Fitting a nanobody to dynein light chain roadblock

How can a binder cover oily side chains while also satisfying the charged and polar groups beside them? That is the problem at this site on dynein light chain roadblock, from Euteleostomi, where a helix and several strands present leucine, isoleucine and valine close to aspartate and lysine. Burying nonpolar surface is generally favorable, but stripping water from a polar group has a cost unless another partner takes its place.

Target sequence: MLSLFQAEAEYSVEETLKTLQNQEGFQGFIIINKEGIVIRSSLDIESARQYACHVHRLVMKTRSTMQVIEPQSDLTILKVLSKKNEILIAPDKDYLVIIIQDPSD

Starting nanobody (VHH) sequence: QVQLVESGGGLVQAGDSLRLSCAASGLTGIILGMGWFRQAPGREREFVASISLILGRAYGTDSVKGRFAISRDNAKNTMYLQMNSLKPEDTAVYYCAASRGGWSGGNYDYWGQGTQVTVSS

This is the structural model for those sequences.
Amino acid sequence: MLSLFQAEAEYSVEETLKTLQNQEGFQGFIIINKEGIVIRSSLDIESARQYACHVHRLVMKTRSTMQVIEPQSDLTILKVLSKKNEILIAPDKDYLVIIIQDPSD
Amino acid sequence: QVQLVESGGGLVQAGDSLRLSCAASGLTGIILGMGWFRQAPGREREFVASISLILGRAYGTDSVKGRFAISRDNAKNTMYLQMNSLKPEDTAVYYCAASRGGWSGGNYDYWGQGTQVTVSS
Repeated sequence: MLSLFQAEAEYSVEETLKTLQNQEGFQGFIIINKEGIVIRSSLDIESARQYACHVHRLVMKTRSTMQVIEPQSDLTILKVLSKKNEILIAPDKDYLVIIIQDPSD
Repeated sequence: QVQLVESGGGLVQAGDSLRLSCAASGLTGIILGMGWFRQAPGREREFVASISLILGRAYGTDSVKGRFAISRDNAKNTMYLQMNSLKPEDTAVYYCAASRGGWSGGNYDYWGQGTQVTVSS
């Protein structure tokens, strides 16, 4: 089904992920499928599955809520900001991308 | 400080091609996506195309699909917009943008100054 990362000739996802992992404030990423299964992650598998399970449920509820409030719109991003973390949750076709990073301003 | 500098704009005839470049520098935060927007006189700025730096996928508005292609060269920190089969309605100022919070929609955090593309009939 998925070609996990289709790179254009001038673009390397693997190189980009390496660069991201070296940036200040980056804590981790998880990519999950529509069933909540971890496809790829920078975290250990136990942590990745914990994020995947709970974030998948959160996104499903958020989408359900959006269908009531604004039925012609799709969820594009969900940000969860806590004292220690910013969790960016970006749905993308068949996948959900989760970025954990230090809070920005 | 993040700076985005567009180049490659100009005056062309309908049916011609142009390649826009966006050179990025000062990338000190985490950037998840980059994109191109355009604004014609008297119109709201509109999304043209974007690329996810995490997934390596390109996205584009319907009016440009099949004609425009977006790509990125990580080694040069440069994003490109290849514009083929240009039409007069593609005339606009084209802006490069970068986002810390997404790639296919939502708000972009950094913007370039824009480059003019004019397509005459």

Nothing here is measured in a lab: the structures are computed, and each effect is judged from how a model rates the interface. Residues are numbered sequentially along each chain, without an antibody numbering scheme. Every edit is to the nanobody, and each variant is compared with the baseline, the best design up to that point.

What does G101->N do in CDR3?

Prediction: Computed binding goes up. Glycine only grazes target I77 and L88, whereas asparagine rests against I77 and hydrogen bonds to target K79. Its amide plausibly gives the lysine a polar partner that glycine cannot supply. The gain comes despite contacts lost by binder I30, L32 and I54, and this variant becomes the baseline.

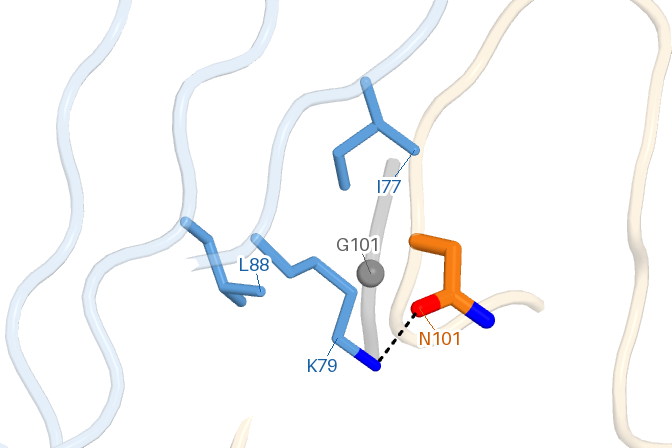
G101->N near target I77, K79 and L88, with the old side chain in gray, the new one in orange and target residues in blue. Here and below, any dashes link polar atoms that lie close in one sampled model; the description keeps to bonds found in a majority of the models.

How does R57->F in CDR2 affect the interface?

Prediction: The modelled interface improves greatly. Arginine forms salt bridges with target D92 and D94, and phenylalanine trades them for packing against target D92, K93 and Y95. Binder S52 also gains a hydrogen bond to D92, and binder Y59 gains one to the K93 backbone. Exposed salt bridges compete with water, so a flat ring may be worth more here, especially with neighbors tending to the aspartate. The edit is carried forward.

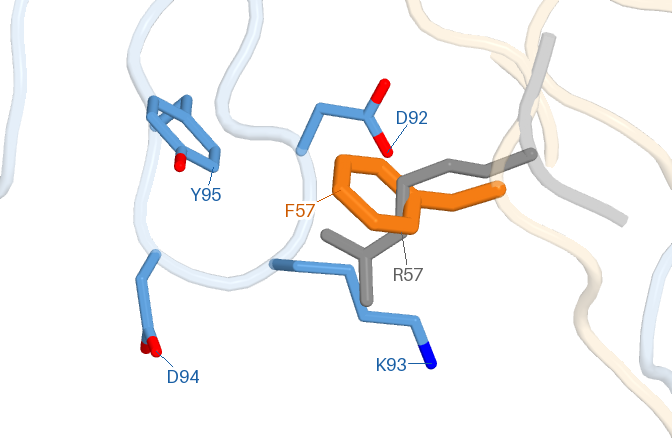
R57->F with target D92, K93, D94 and Y95.

What happens with Y59->F, also in CDR2?

Prediction: This edit is expected to reduce affinity sharply. Tyrosine hydrogen bonds to target D92 and the K93 backbone while packing against K93. Phenylalanine keeps that packing and reaches target L4, but loses both bonds. New contacts with the target's N-terminus do not compensate. Since the two side chains differ only by a hydroxyl, that group appears to be an important anchor, and Y59 stays.

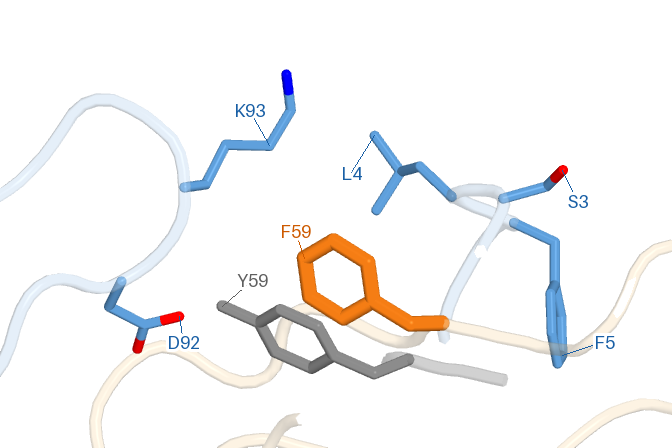
Y59->F with target S3, L4, F5, D92 and K93.

What about A58->L, between those two CDR2 positions?

Prediction: Computed binding is about the same. Alanine and leucine both hydrogen bond to target K93 through their own backbone, which does not require a particular side chain. Binder N74 loses a hydrogen bond to target T16 at no evident cost. The baseline keeps alanine.

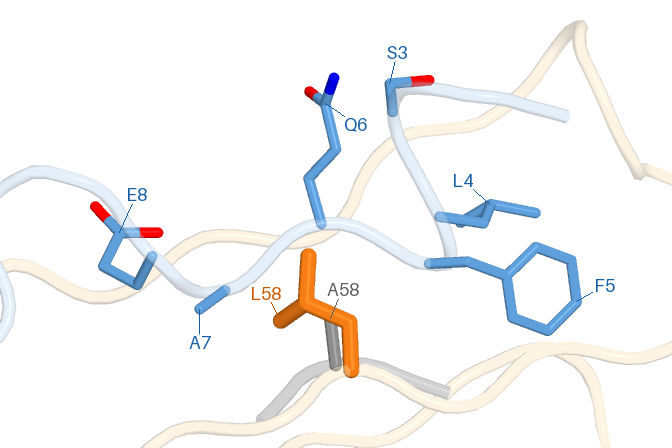
A58->L with target residues S3 through E8.

And A58->V at the same position?

Prediction: The modelled interface is essentially unchanged. Valine branches close to the main chain and can restrict its shape, yet the backbone hydrogen bond to target K93 persists. The extra carbons add no steady contact, and the edit is not kept.

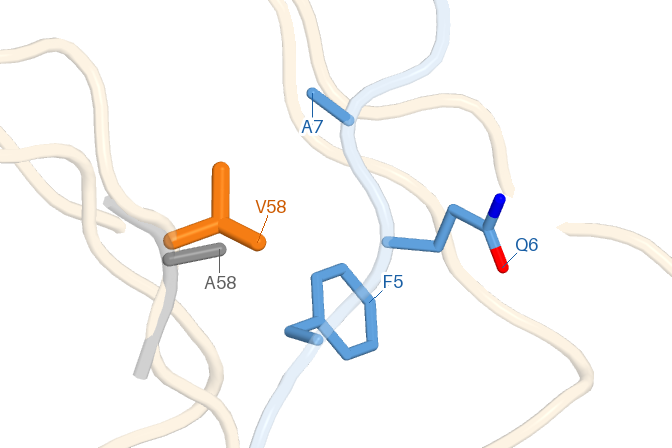
A58->V with target F5, Q6 and A7.

How does the CDR2 edit F57->L fare?

Prediction: It is predicted to impair binding severely. Leucine meets the same target residues as phenylalanine, D92, K93 and Y95, while binder I54 loses touch with target L20. The contacts alone hardly explain so large a drop. Since phenylalanine does better than both arginine and leucine, a broad aromatic face may fit this spot in a way that a charged or branched chain cannot. F57 remains.

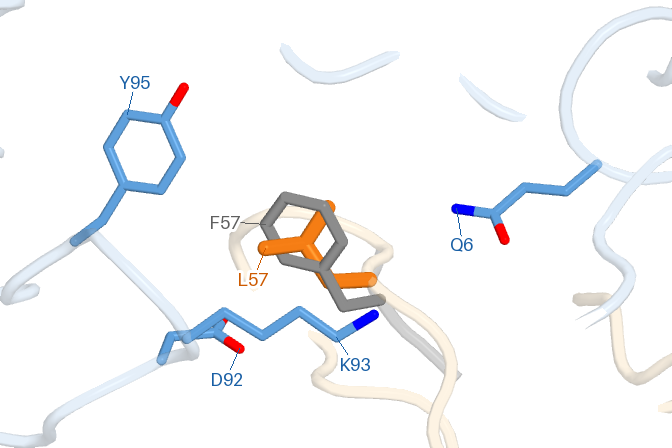
F57->L with target Q6, D92, K93 and Y95.

What follows from W103->V in CDR3?

Prediction: The edit is expected to enhance affinity. Tryptophan lies against target A90, P91 and D92 and hydrogen bonds to the P91 backbone, while valine touches only D92. Binder I30 and I54 also lose some packing, but binder N101 gains a backbone hydrogen bond to target T76. A smaller side chain may let CDR3 settle more comfortably, although the contacts do not establish this. This variant is the new baseline.

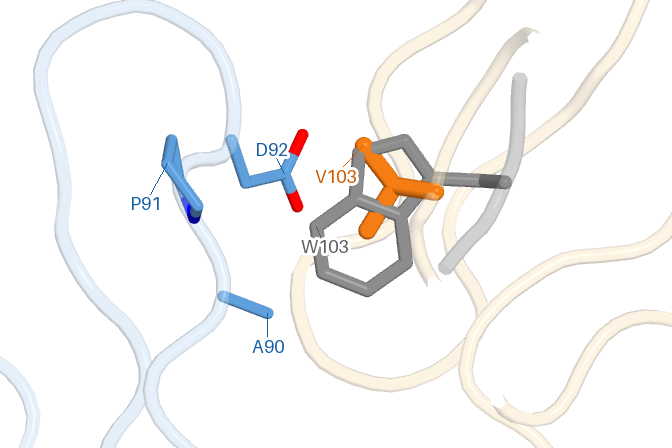
W103->V with target A90, P91 and D92.

What is the effect of T28->K in CDR1?

Prediction: Computed binding holds roughly level. Threonine just brushes target Q23, and lysine finds no consistent partner, so its charge probably stays in water. Binder I51 and I54 pick up contacts with target Y11 and T16, respectively, without a clear benefit. The baseline retains threonine.

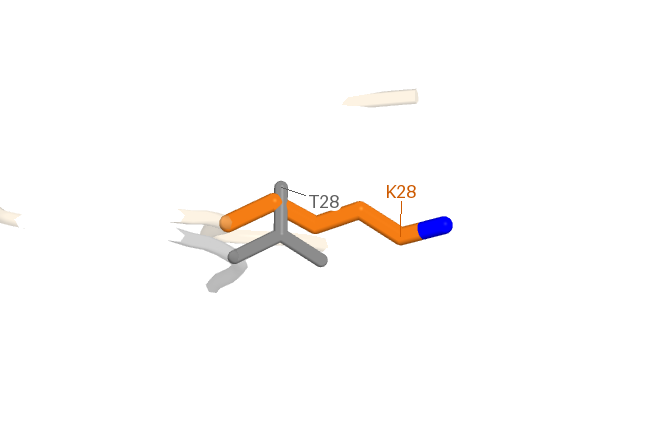
T28->K, with no target residue near enough to be drawn.

What does A58->G bring to CDR2?

Prediction: No appreciable change in affinity is expected. Glycine preserves the backbone hydrogen bond to target K93 and adds one to target S3. The alanine methyl group thus seems dispensable, but removing it offers no advantage, so A58 stays.

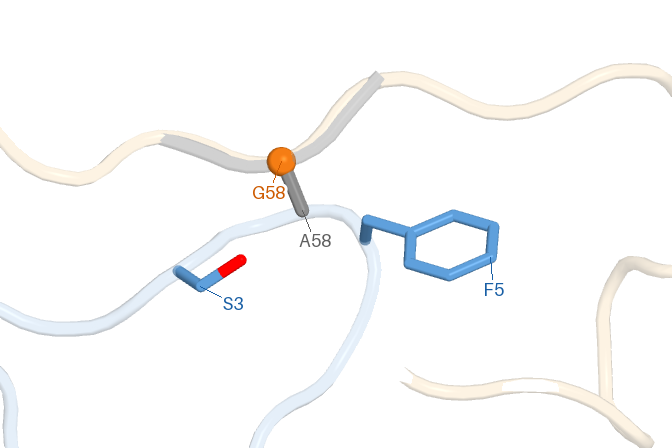
A58->G with target S3 and F5.

How does A58->V behave now that the baseline carries V103?

Prediction: The modelled interface is again about as good as the baseline's. The backbone bond to target K93 holds, and added contacts from binder I51, S52 and I54 to target Y11 and T16 make little difference. Position 58 appears to contribute through its main chain, whether it carries glycine, alanine, valine or leucine. The edit is set aside.

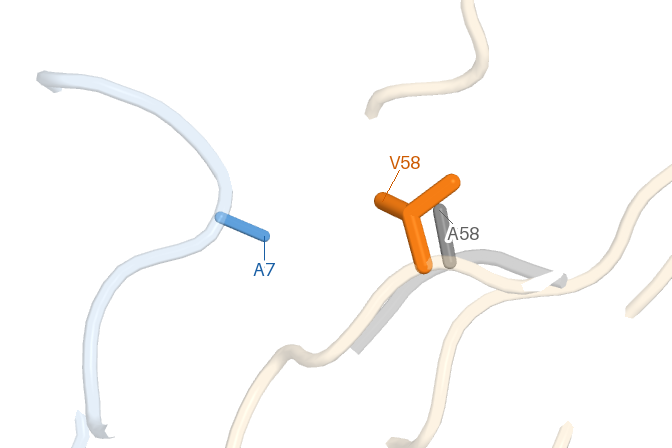
A58->V with target A7.

What comes of I30->L in CDR1?

Prediction: Computed binding stays about where it is. Isoleucine sits against target L20 and I99, while leucine, the same size but branched differently, keeps only I99. This nonpolar patch apparently does not demand an exact shape at position 30. The baseline is unchanged.

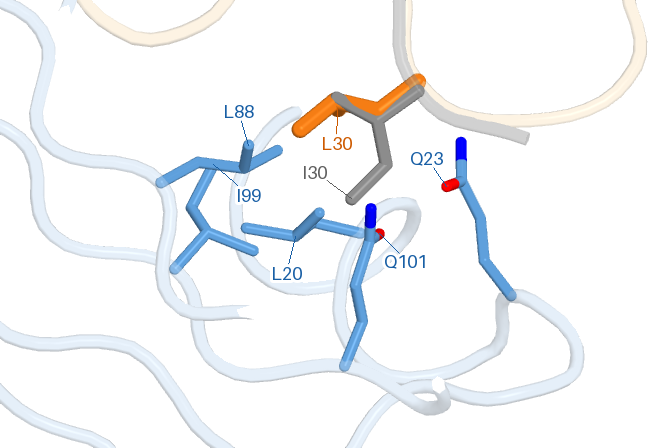
I30->L with target L20, Q23, L88, I99 and Q101.

What does N101->G, restoring the original CDR3 residue, do?

Prediction: Computed binding goes down. Asparagine hydrogen bonds to target K79 and, through its backbone, to target T76. Glycine makes neither bond and merely skims target T76 and I77, and binder V103 loses its contact with target D92. This agrees with the earlier result at this position and suggests that asparagine helps hold the loop against the target. N101 is retained.

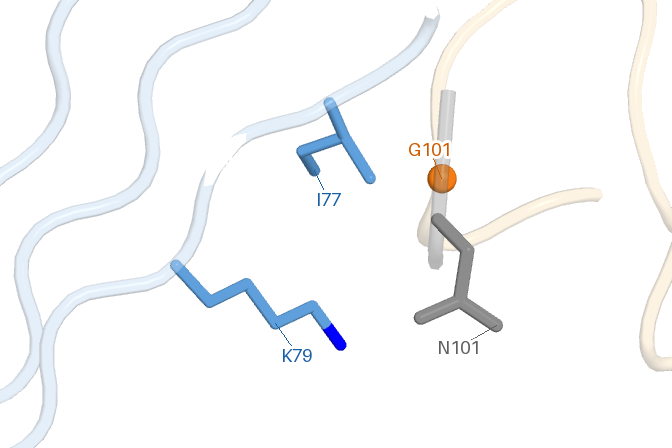
N101->G with target I77 and K79.

How does I30->V compare in CDR1?

Prediction: The edit is predicted to leave binding much the same. Valine keeps target I99 and exchanges target L20 for L88, while binder L32 comes to rest on target A90. All three branched aliphatic residues seem able to serve this patch, and the baseline keeps isoleucine.

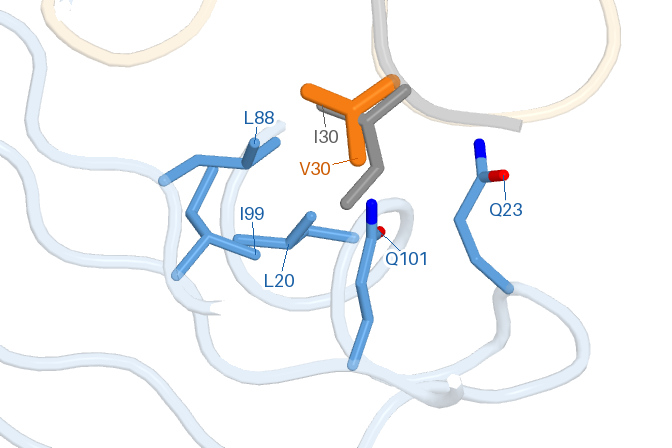
I30->V with target L20, Q23, L88, I99 and Q101.

What happens with L55->F in CDR2?

Prediction: The modelled interface deteriorates. Leucine nestles among target I31, D92, Y95 and V97. Phenylalanine meets all four and also target V13, but neighboring binder I54 loses its contact with V97. The larger, rigid ring may crowd a space that leucine already fills well, so touching more residues need not mean fitting better. L55 stays.

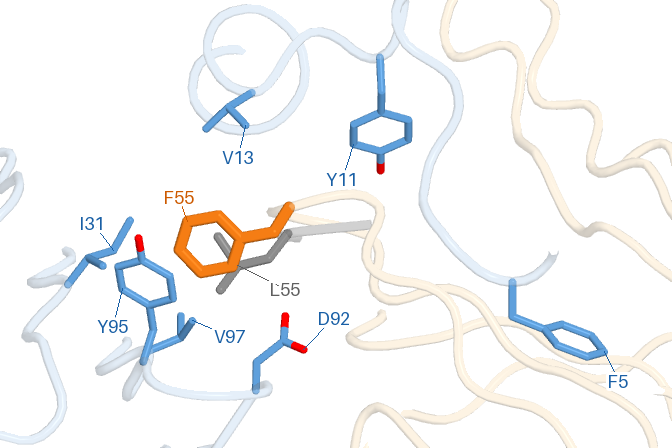
L55->F with target F5, Y11, V13, I31, D92, Y95 and V97.

What is the result of S52->D in CDR2?

Prediction: Computed binding goes down steeply. Serine hydrogen bonds to target D92, whereas aspartate puts a second negative charge beside it. Binder L55 loses its packing on D92, and the hydrogen bonds linking binder A58 and Y59 to target K93 disappear. Repulsion between the carboxylates probably unsettles this whole stretch of the loop. The baseline keeps serine.

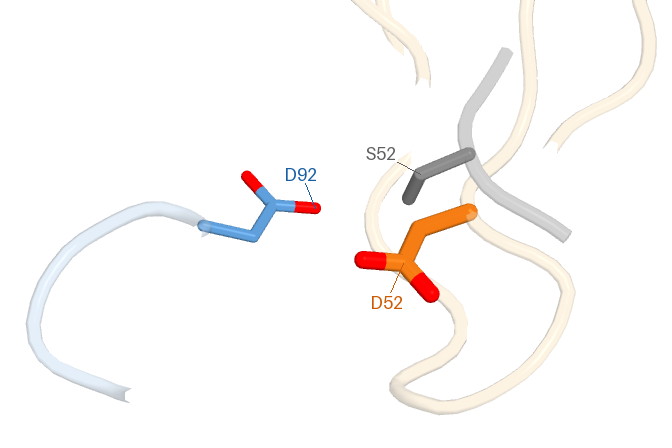
S52->D with target D92.

How does N101->L play out in CDR3?

Prediction: This edit is expected to reduce affinity. Leucine is close to asparagine in size, but it only grazes target T76 and I77, and the hydrogen bonds to target T76 and K79 are gone. With both glycine and leucine falling short, the polar amide looks more important than simply filling the space. The edit is dropped.

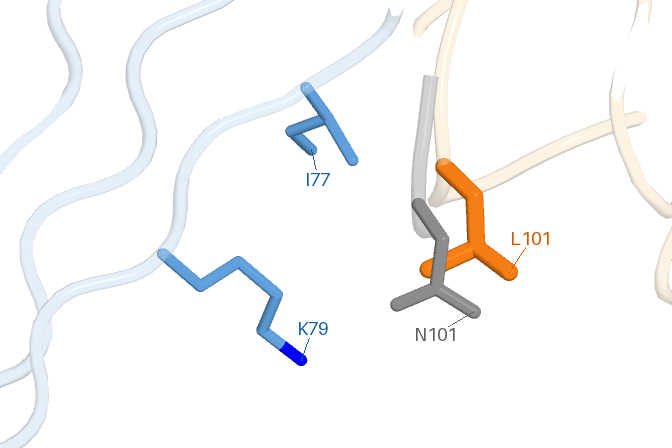
N101->L with target I77 and K79.

What does I54->R do in CDR2?

Prediction: It is predicted to impair binding heavily. Isoleucine packs between target L20 and V97. The arginine variant cannot be placed reliably on the target, so its contacts are unknown. A likely explanation is that a long, charged side chain is costly to bury among these nonpolar residues. I54 is kept.

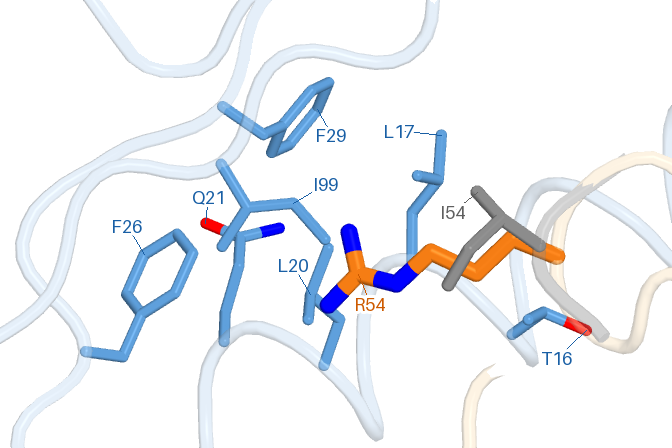
I54->R overlaid on the baseline's pose, with target T16, L17, L20, Q21, F26, F29 and I99.

The best design overall combines G101->N, R57->F and W103->V. Its interface is modelled with confidence, and its predicted binding is far better than that of the starting nanobody.

Final nanobody sequence: QVQLVESGGGLVQAGDSLRLSCAASGLTGIILGMGWFRQAPGREREFVASISLILGFAYGTDSVKGRFAISRDNAKNTMYLQMNSLKPEDTAVYYCAASRNGVSGGNYDYWGQGTQVTVSS

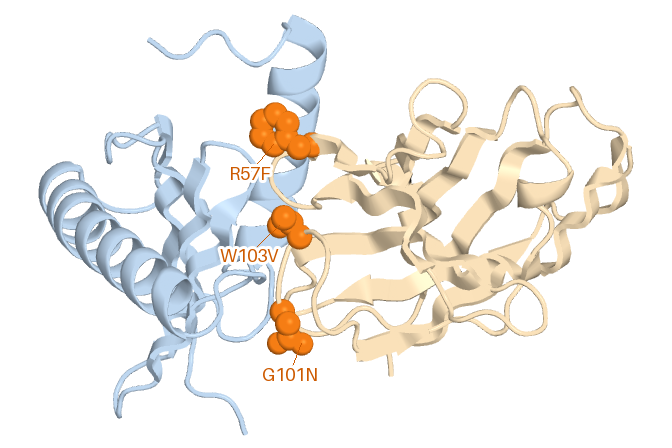
The whole final complex, with the target in pale blue, the binder in pale orange and side chains that differ from the start as orange spheres.

What, then, does this target want from a binder? The predictions favor an interface carried largely by CDR2. Around target D92 and K93, they favor neutral hydrogen bond donors, the hydroxyls of binder S52 and Y59, together with an aromatic ring at binder 57 against target K93 and Y95. On the nonpolar surface formed by target L20, I31, V97 and I99, they favor aliphatic side chains: binder I54, L55 and, less strictly, I30. In CDR3, they favor asparagine at 101 to meet target T76 and K79, and compact valine over tryptophan at 103. Binder positions 28 and 58 tolerate the replacements tried without gaining from them.

The predictions argue most strongly against a negative charge beside target D92, arginine at binder 54, and loss of the hydroxyl at 59 or the ring at 57. They also disfavor enlarging binder L55 to phenylalanine or giving up the amide at 101.